Client: What is the arginine at one end of this site part of? The target is a DUF1499 domain-containing protein from Kushneria: MRRRPILPGGWRSWRLWPLLVMIAWLCGCATASMPAEPRVEPFQASARQVLAATQATLAERGFVILYGDQTLGRLTAEYPGRPALTLDARVIDEATGSRLSVTGRRGSQGLAPPELDNLMTAIHERLGEGIFSSPGS
My starting design is an 85-residue minibinder: DNFISLGVRNDDGSYVNVFIDEEEGTITIYSSRPIEDLDEFAEKLKELLEEYDYEEYKDELKKIFDKYRKDGKNRPTYTFSYSNQ

Predicted structure:
């Protein structure tokens, strides 16, 4: 009667499986301050025109434009307060027009997308796009 | 990258935003205060923009704004051309 046990390599690695599962679990959605989803809005105007209109609208409302770059399609603005309100806008060209995406934060708290509806309406009006989607204040 | 827009704020809450449109050859200023001697301010600003140093730009913009701003309630918008052509 012959028994030849096969010696598997790496015996310690299979005993580490529960640890790997626990590490993977800890790498999951444990982040406490998840940002709100961006408010996304299509425009007929080009990304350049939309970014310029966004800058102008925010500046007229008392925001300081911390950074704006039309080549990158990016804009960051801040309204003073305790805490400050920070907006991060991105705009990209599409086949027909462009798309604006704005994320807002008041301190570490993300703004809900509907809080940016008034801003989107103001930008459409500045561009003369005649959109009827936003209720007034 | 070229500067497209940049804003600065002072401790007293006054601010200025500078928007550069290279395709139209215009500079637009959104200011929290009226600007005295606007033609002179515009020339100082054009000189500043030739440097292209983003961090030095902010510090110098604050100095120029502080020198030419005056008290007032309105928030004026100024537009002028910087094209030499």

Consultant: That is the target's Arg48, on a helix that continues through Gln55 to Glu60. Beside it runs a target strand, Val64 to Asp69, which pairs backbone to backbone with the binder's first strand. All structures and binding changes here are computed, not measured.

Client: The binder's Asn17, in its second strand, rests against the target's Ala59, Val64 and Ile65 and hydrogen-bonds to the backbone of Phe63 and Ile65. How is binding affected by changing asparagine 17 to methionine?

Consultant: Very negatively, in the prediction. No reliable complex emerges, probably because methionine lacks the amide that bonds to that backbone.

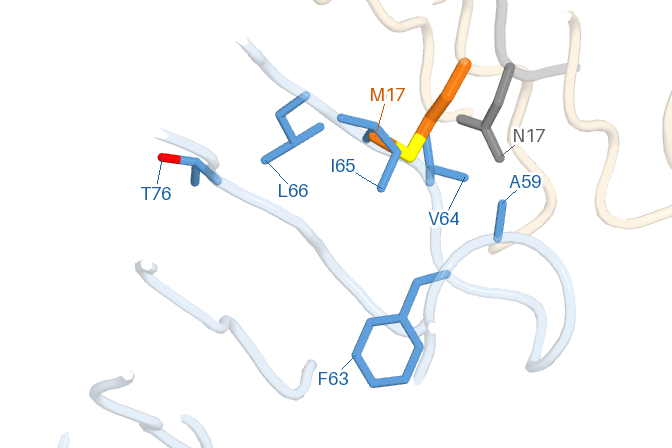
Asparagine 17 to methionine, overlaid on the earlier pose near the target's Ala59, Phe63, Val64 and Ile65, with the old side chain gray, the new orange and target residues blue. Dashes in these pictures mark polar contacts in a single prediction; a bond that most other predictions lack is treated as absent in the text.

Client: In the binder's third strand, Tyr30 lies on the target's Ala56, Ala59 and Glu60. Does tyrosine 30 to phenylalanine improve affinity?

Consultant: No, predicted affinity is steady. Phenylalanine covers the same residues, suggesting that the ring does the work here. Tyrosine stays.

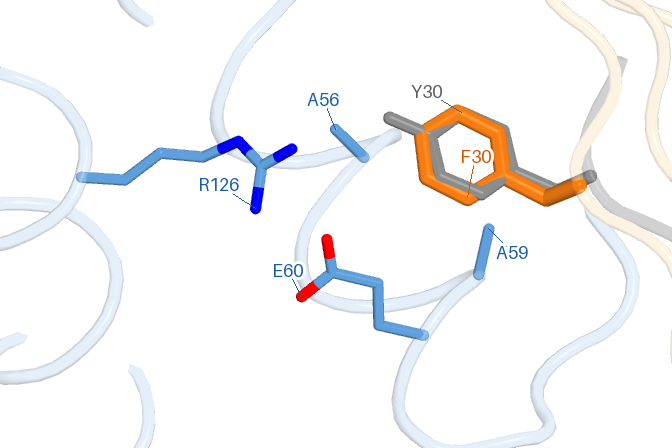
Tyrosine 30 to phenylalanine, with the target's Ala56, Ala59 and Glu60.

Client: The binder's first-strand Ser5 touches the target's Ile65 and hydrogen-bonds to Gln55 and the Gly68 backbone. Is serine 5 to lysine an improvement on the running best?

Consultant: No, a large predicted step backward, with no dependable pose. A long, charged side chain probably cannot fit where the strands pair so closely.

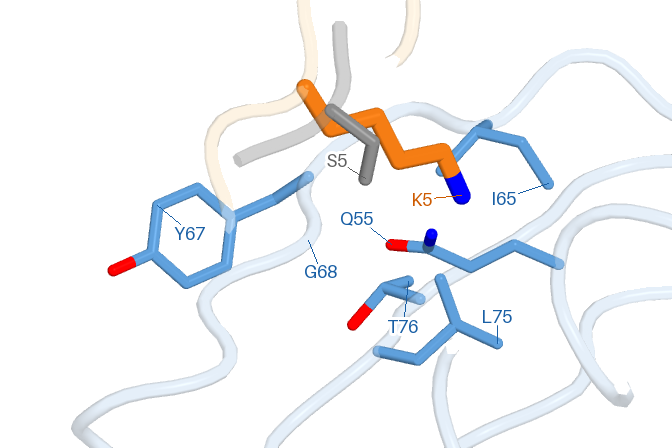
Serine 5 to lysine, overlaid on the earlier pose near the target's Gln55, Ile65 and Gly68.

Client: Next door, the binder's Leu6 only grazes the target's Ile65 and Leu66. What does leucine 6 to alanine do to binding?

Consultant: Little, as modelled. Alanine still brushes Ile65, and the larger side chain apparently adds little. The running best is unchanged.

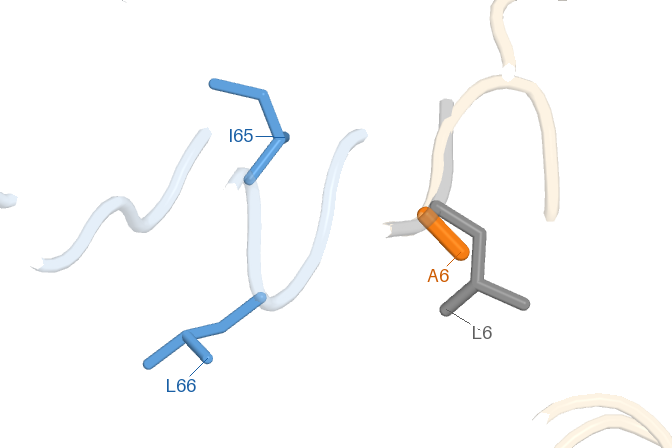
Leucine 6 to alanine, beside the target's Ile65 and Leu66.

Client: Phe3, early in that binder strand, has no consistent target contact. Does phenylalanine 3 to tryptophan raise affinity?

Consultant: Yes, predicted affinity improves greatly, making this the running best. Trp3 nestles against the target's Arg48, Leu51, Ala52, Gly68, Asp69 and Gln70, and its backbone pairs with Gln70. It also hydrogen-bonds to the Arg48 backbone. The larger ring, with an NH that phenylalanine lacks, seems to anchor it between helix and strand. The binder's Tyr30 also gains a hydrogen bond to the target's Gln55.

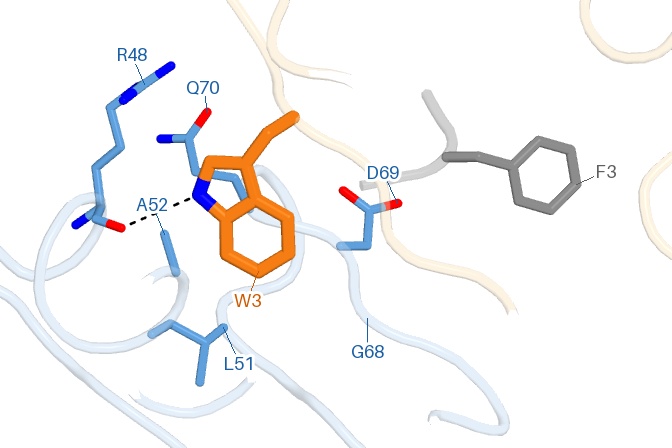
Phenylalanine 3 to tryptophan, with the old binder overlaid on the new pose, among the target's Arg48, Leu51, Ala52 and Gln70.

Client: Back to the binder's Asn17, bonded to the backbone of the target's Phe63 and Ile65. Does asparagine 17 to tryptophan beat the running best?

Consultant: No, it is predicted to fall far behind, without a trustworthy pose. The bulky ring presumably cannot reproduce the amide's hydrogen bonds.

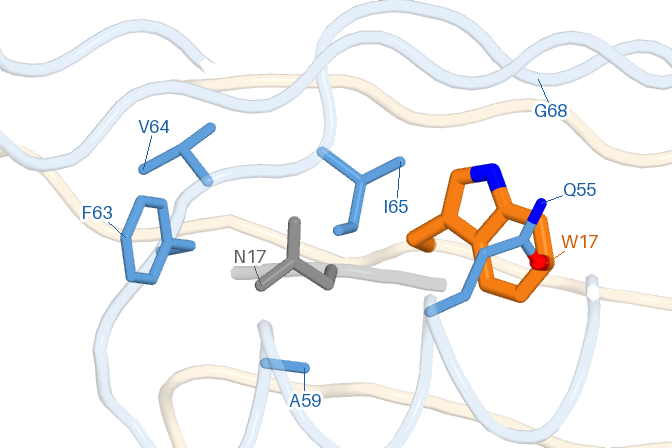
Asparagine 17 to tryptophan, near the target's Ala59, Phe63, Val64 and Ile65.

Client: The binder's Trp3 sits between the target's helix and strand, its second-strand Phe19 touches Ala52 and Gln55, and its fourth-strand Thr77 skims Glu60. How does binding respond to tryptophan 3 to phenylalanine, phenylalanine 19 to methionine and threonine 77 to valine together?

Consultant: Very negatively in the model, which finds no convincing complex. Losing tryptophan probably contributes, but the starting design docks with phenylalanine there, so the blame cannot be assigned to one replacement.

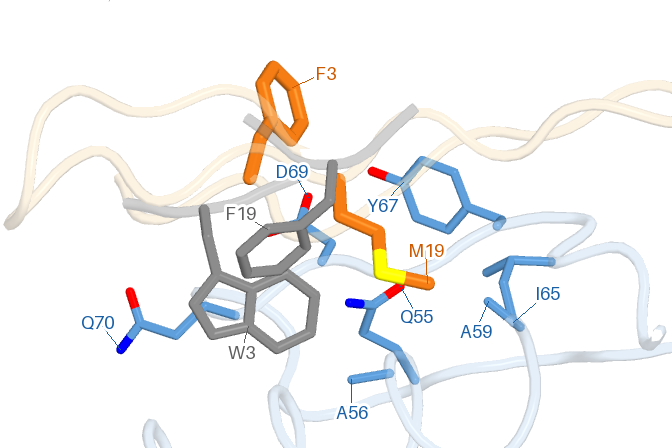
Tryptophan 3 to phenylalanine and phenylalanine 19 to methionine, overlaid on the earlier pose near the target's Gln55, Ala56 and Gln70.

Client: Tyr54, in the binder's second helix, leans on the target's Tyr67 and hydrogen-bonds to the Leu66 backbone. Does tyrosine 54 to leucine improve affinity?

Consultant: No, computed affinity drops sharply and the pose becomes uncertain. Leucine offers neither ring nor hydroxyl, and either could matter.

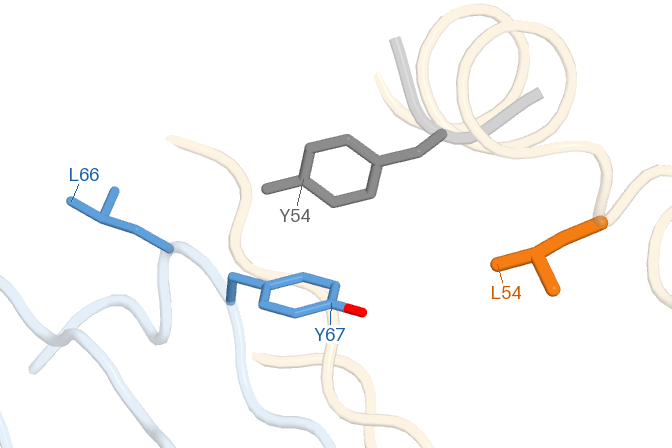
Tyrosine 54 to leucine, overlaid on the earlier pose beside the target's Leu66 and Tyr67.

Client: Take tryptophan 3 to asparagine, glycine 7 to leucine and arginine 75 to threonine. Besides Trp3's contacts around the target's Leu51, the binder's Gly7 pairs with the Ile65 backbone, and its loop residue Arg75 brushes Glu60, Arg61 and Gly62. Is this variant an improvement?

Consultant: No, a major predicted setback, with no credible placement. Removing the large ring or crowding the paired strands could explain it, but the effects cannot be separated.

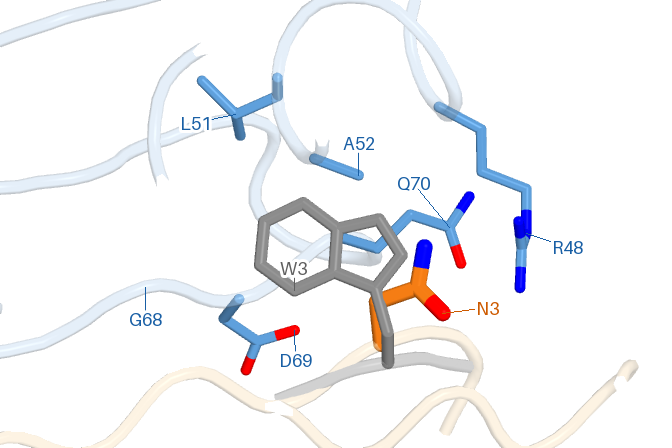
Tryptophan 3 to asparagine, overlaid on the earlier pose among the target's Arg48, Leu51, Ala52 and Gln70.

Client: Given that light contact with the target's Glu60 to Gly62, how is binding affected by arginine 75 to tyrosine alone?

Consultant: Very negatively, by prediction. Tyr75 makes no lasting contact, and the binder's Tyr30 loses its bond to the target's Gln55. Positive charge near Glu60 may help, but the contacts do not explain so large a drop.

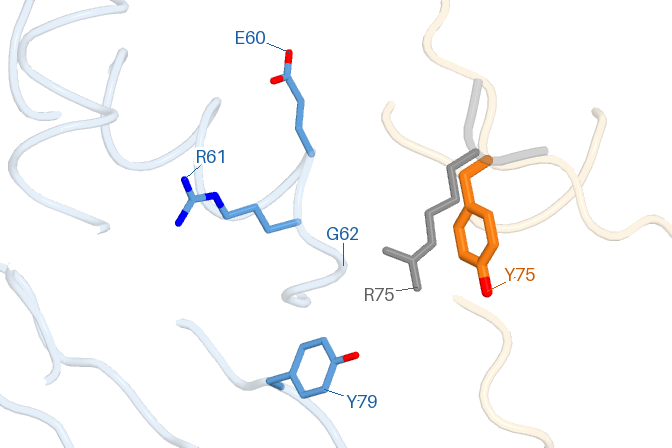
Arginine 75 to tyrosine, with the target's Glu60, Arg61 and Gly62.

Client: The binder's second-strand Asp21 forms a salt bridge with the target's Arg48. Is affinity higher with aspartate 21 to tyrosine?

Consultant: No, it is expected to be far lower, and no pose is reliable. A bulky, neutral ring cannot make that salt bridge, which likely helps position the binder.

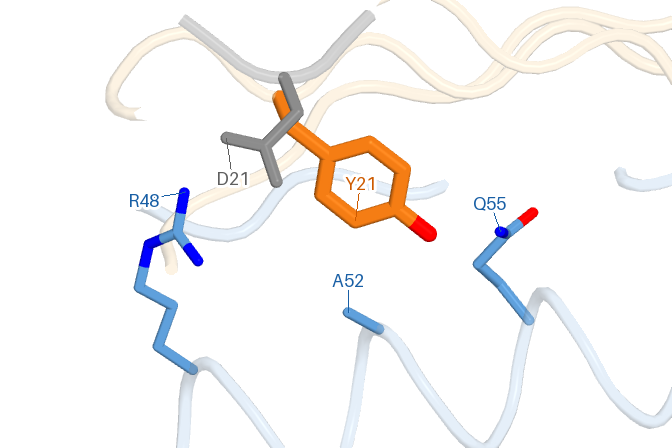
Aspartate 21 to tyrosine, overlaid on the earlier pose near the target's Arg48, Ala52 and Gln55.

Client: On the same binder strand, Tyr15 covers the target's Gly62 and Val64. Does tyrosine 15 to aspartate improve on the running best?

Consultant: No, a long step backward in the model, with no settled pose. A short, charged group probably makes a poor cover for this nonpolar patch.

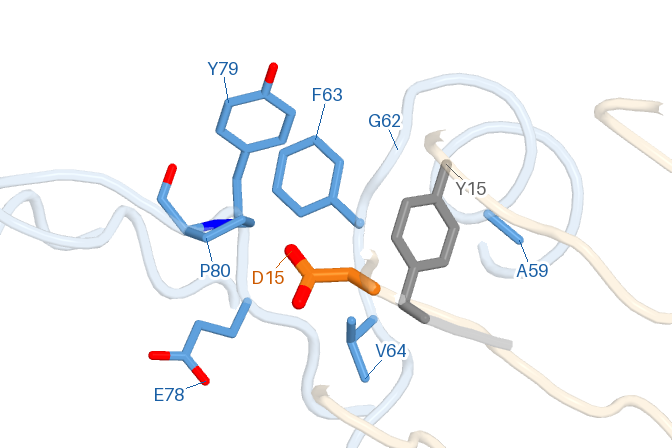
Tyrosine 15 to aspartate, overlaid on the earlier pose by the target's Gly62, Val64 and Pro80.

Client: Glu23, in a binder loop, lies against the target's Arg48 and forms a salt bridge with it. How is binding affected by glutamate 23 to lysine?

Consultant: Positively, in the prediction, so this becomes the running best. Lys23 still rests on Arg48 despite their like charges. The binder's Asn2 gains a hydrogen bond to the target's Thr71 backbone, while Trp3 adds contact with Gln55 and further bonding to Gln70. The benefit may come from that end of the binder settling better, since the local charges do not explain it.

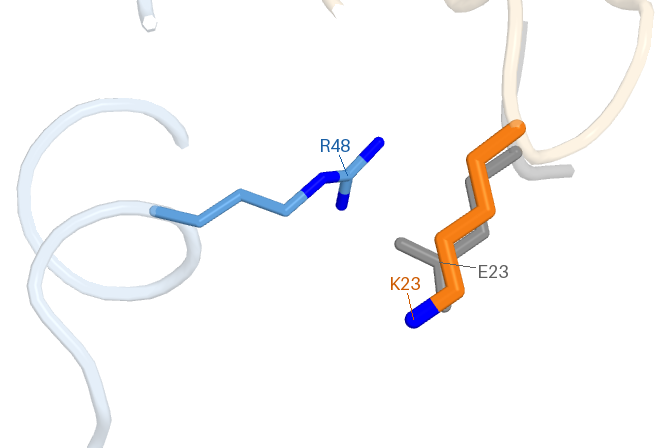
Glutamate 23 to lysine, beside the target's Arg48.

Client: The binder's Asn17 still bonds to the target's Phe63 and Ile65 backbone. Does asparagine 17 to valine improve affinity?

Consultant: No, predicted affinity falls steeply. Valine only grazes the target's Val64 and Ile65. With methionine and tryptophan also faring badly, the missing amide seems more important than size.

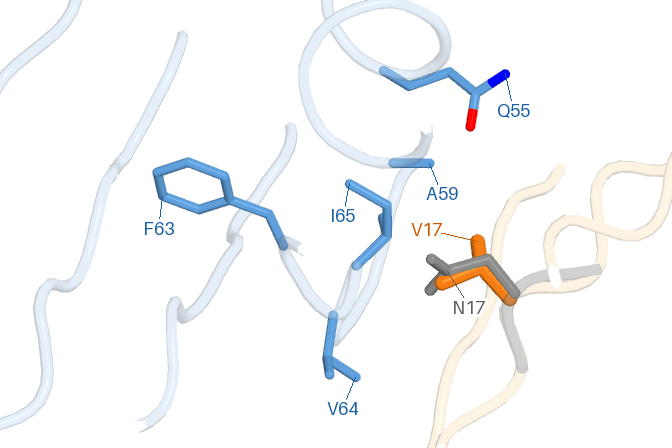
Asparagine 17 to valine, near the target's Phe63, Val64 and Ile65.

Client: The binder's first-strand Arg9 lies across the target's Val64 and Pro80 and hydrogen-bonds to the Gly62 backbone. Is arginine 9 to methionine an improvement?

Consultant: No, it is modelled as roughly equal, so arginine stays. Methionine loses the bond but keeps both packing partners, suggesting that a long carbon chain suffices.

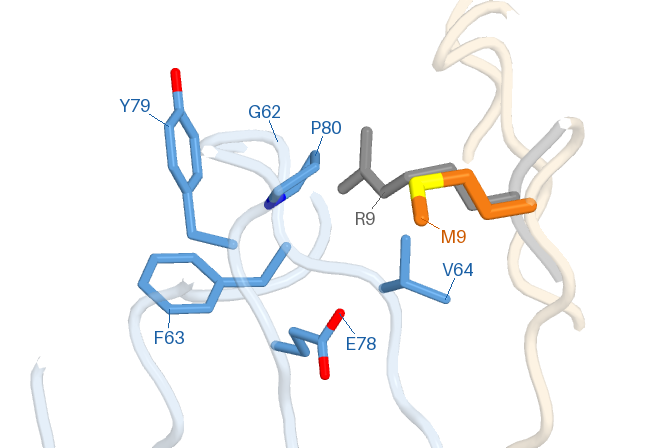
Arginine 9 to methionine, with the target's Gly62, Val64 and Pro80.

Client: The binder's Ser5 touches the target's Gln55 and Ile65, bonding to Gln55 and pairing with Gly68. Its Phe19 rests on Ala52 and Gln55, and its loop residue Pro76 has no regular contact. What happens to binding with serine 5 to alanine, phenylalanine 19 to arginine and proline 76 to glutamine?

Consultant: It is predicted to improve, and all three enter the running best. Ala5 loses the Gln55 bond but keeps the packing and pairing. Arg19 keeps its predecessor's partners and hydrogen-bonds to Gln55 and the Ala52 backbone. Gln76 meets the target's Glu60 and bonds to its backbone. These polar links along the helix may explain the gain, though no single replacement can take credit.

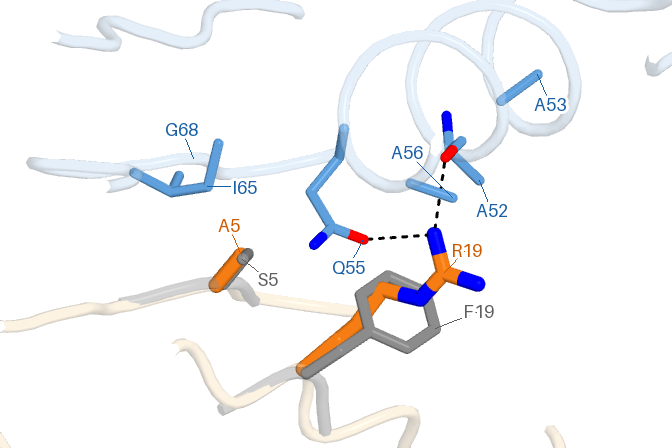
Serine 5 to alanine and phenylalanine 19 to arginine, with the target's Ala52, Gln55, Ile65 and Gly68.

Client: The binder's first-strand Val8 makes only glancing contact with the target's Val64. Does valine 8 to isoleucine improve affinity?

Consultant: No, computed affinity drops. Isoleucine gets no better hold on Val64, while the binder's Trp3, Ile4 and Ala5 lose contacts with the target's Gln70, Asp69 and Ile65, respectively. The extra bulk may shift the strand.

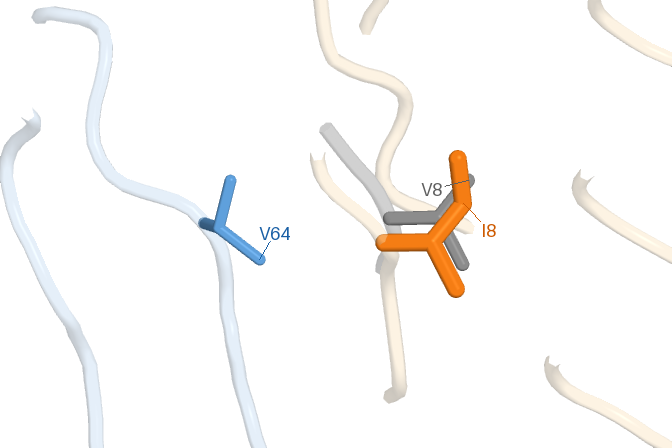
Valine 8 to isoleucine, beside the target's Val64.

Client: Which design is best overall?

Consultant: The one carrying Trp3, Ala5, Arg19, Lys23 and Gln76. It is predicted to bind far better than the start, with a confidently modelled interface: DNWIALGVRNDDGSYVNVRIDEKEGTITIYSSRPIEDLDEFAEKLKELLEEYDYEEYKDELKKIFDKYRKDGKNRQTYTFSYSNQ

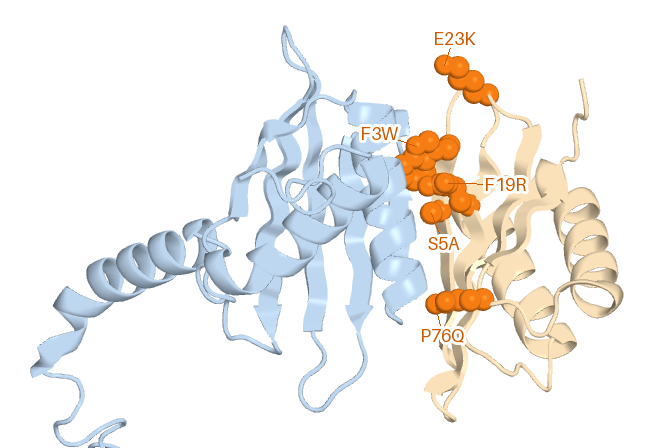
The final complex, with the target pale blue, the binder pale orange and side chains that differ from the start as orange spheres.

Client: What does this target want from a binder?

Consultant: The predictions favor a strand paired with the target's Ile65, Gly68 and Gln70, anchored by tryptophan at binder position 3, with small residues at 5 and probably 7. They favor asparagine at binder position 17 for the target's backbone, aspartate at 21 for Arg48, and tyrosines at 15 and 54 for Val64 and Tyr67. Binder position 30 accepts tyrosine or phenylalanine, and 9 arginine or methionine. Arg19 and Gln76 are supported only together with Ala5.

They disfavor nonpolar replacements at binder position 17, lysine at 5, extra bulk at 8 and tyrosine at 75. Nor does every salt bridge need keeping: beside the target's Arg48, the predictions favor the binder's Asp21, yet prefer lysine to glutamate at 23.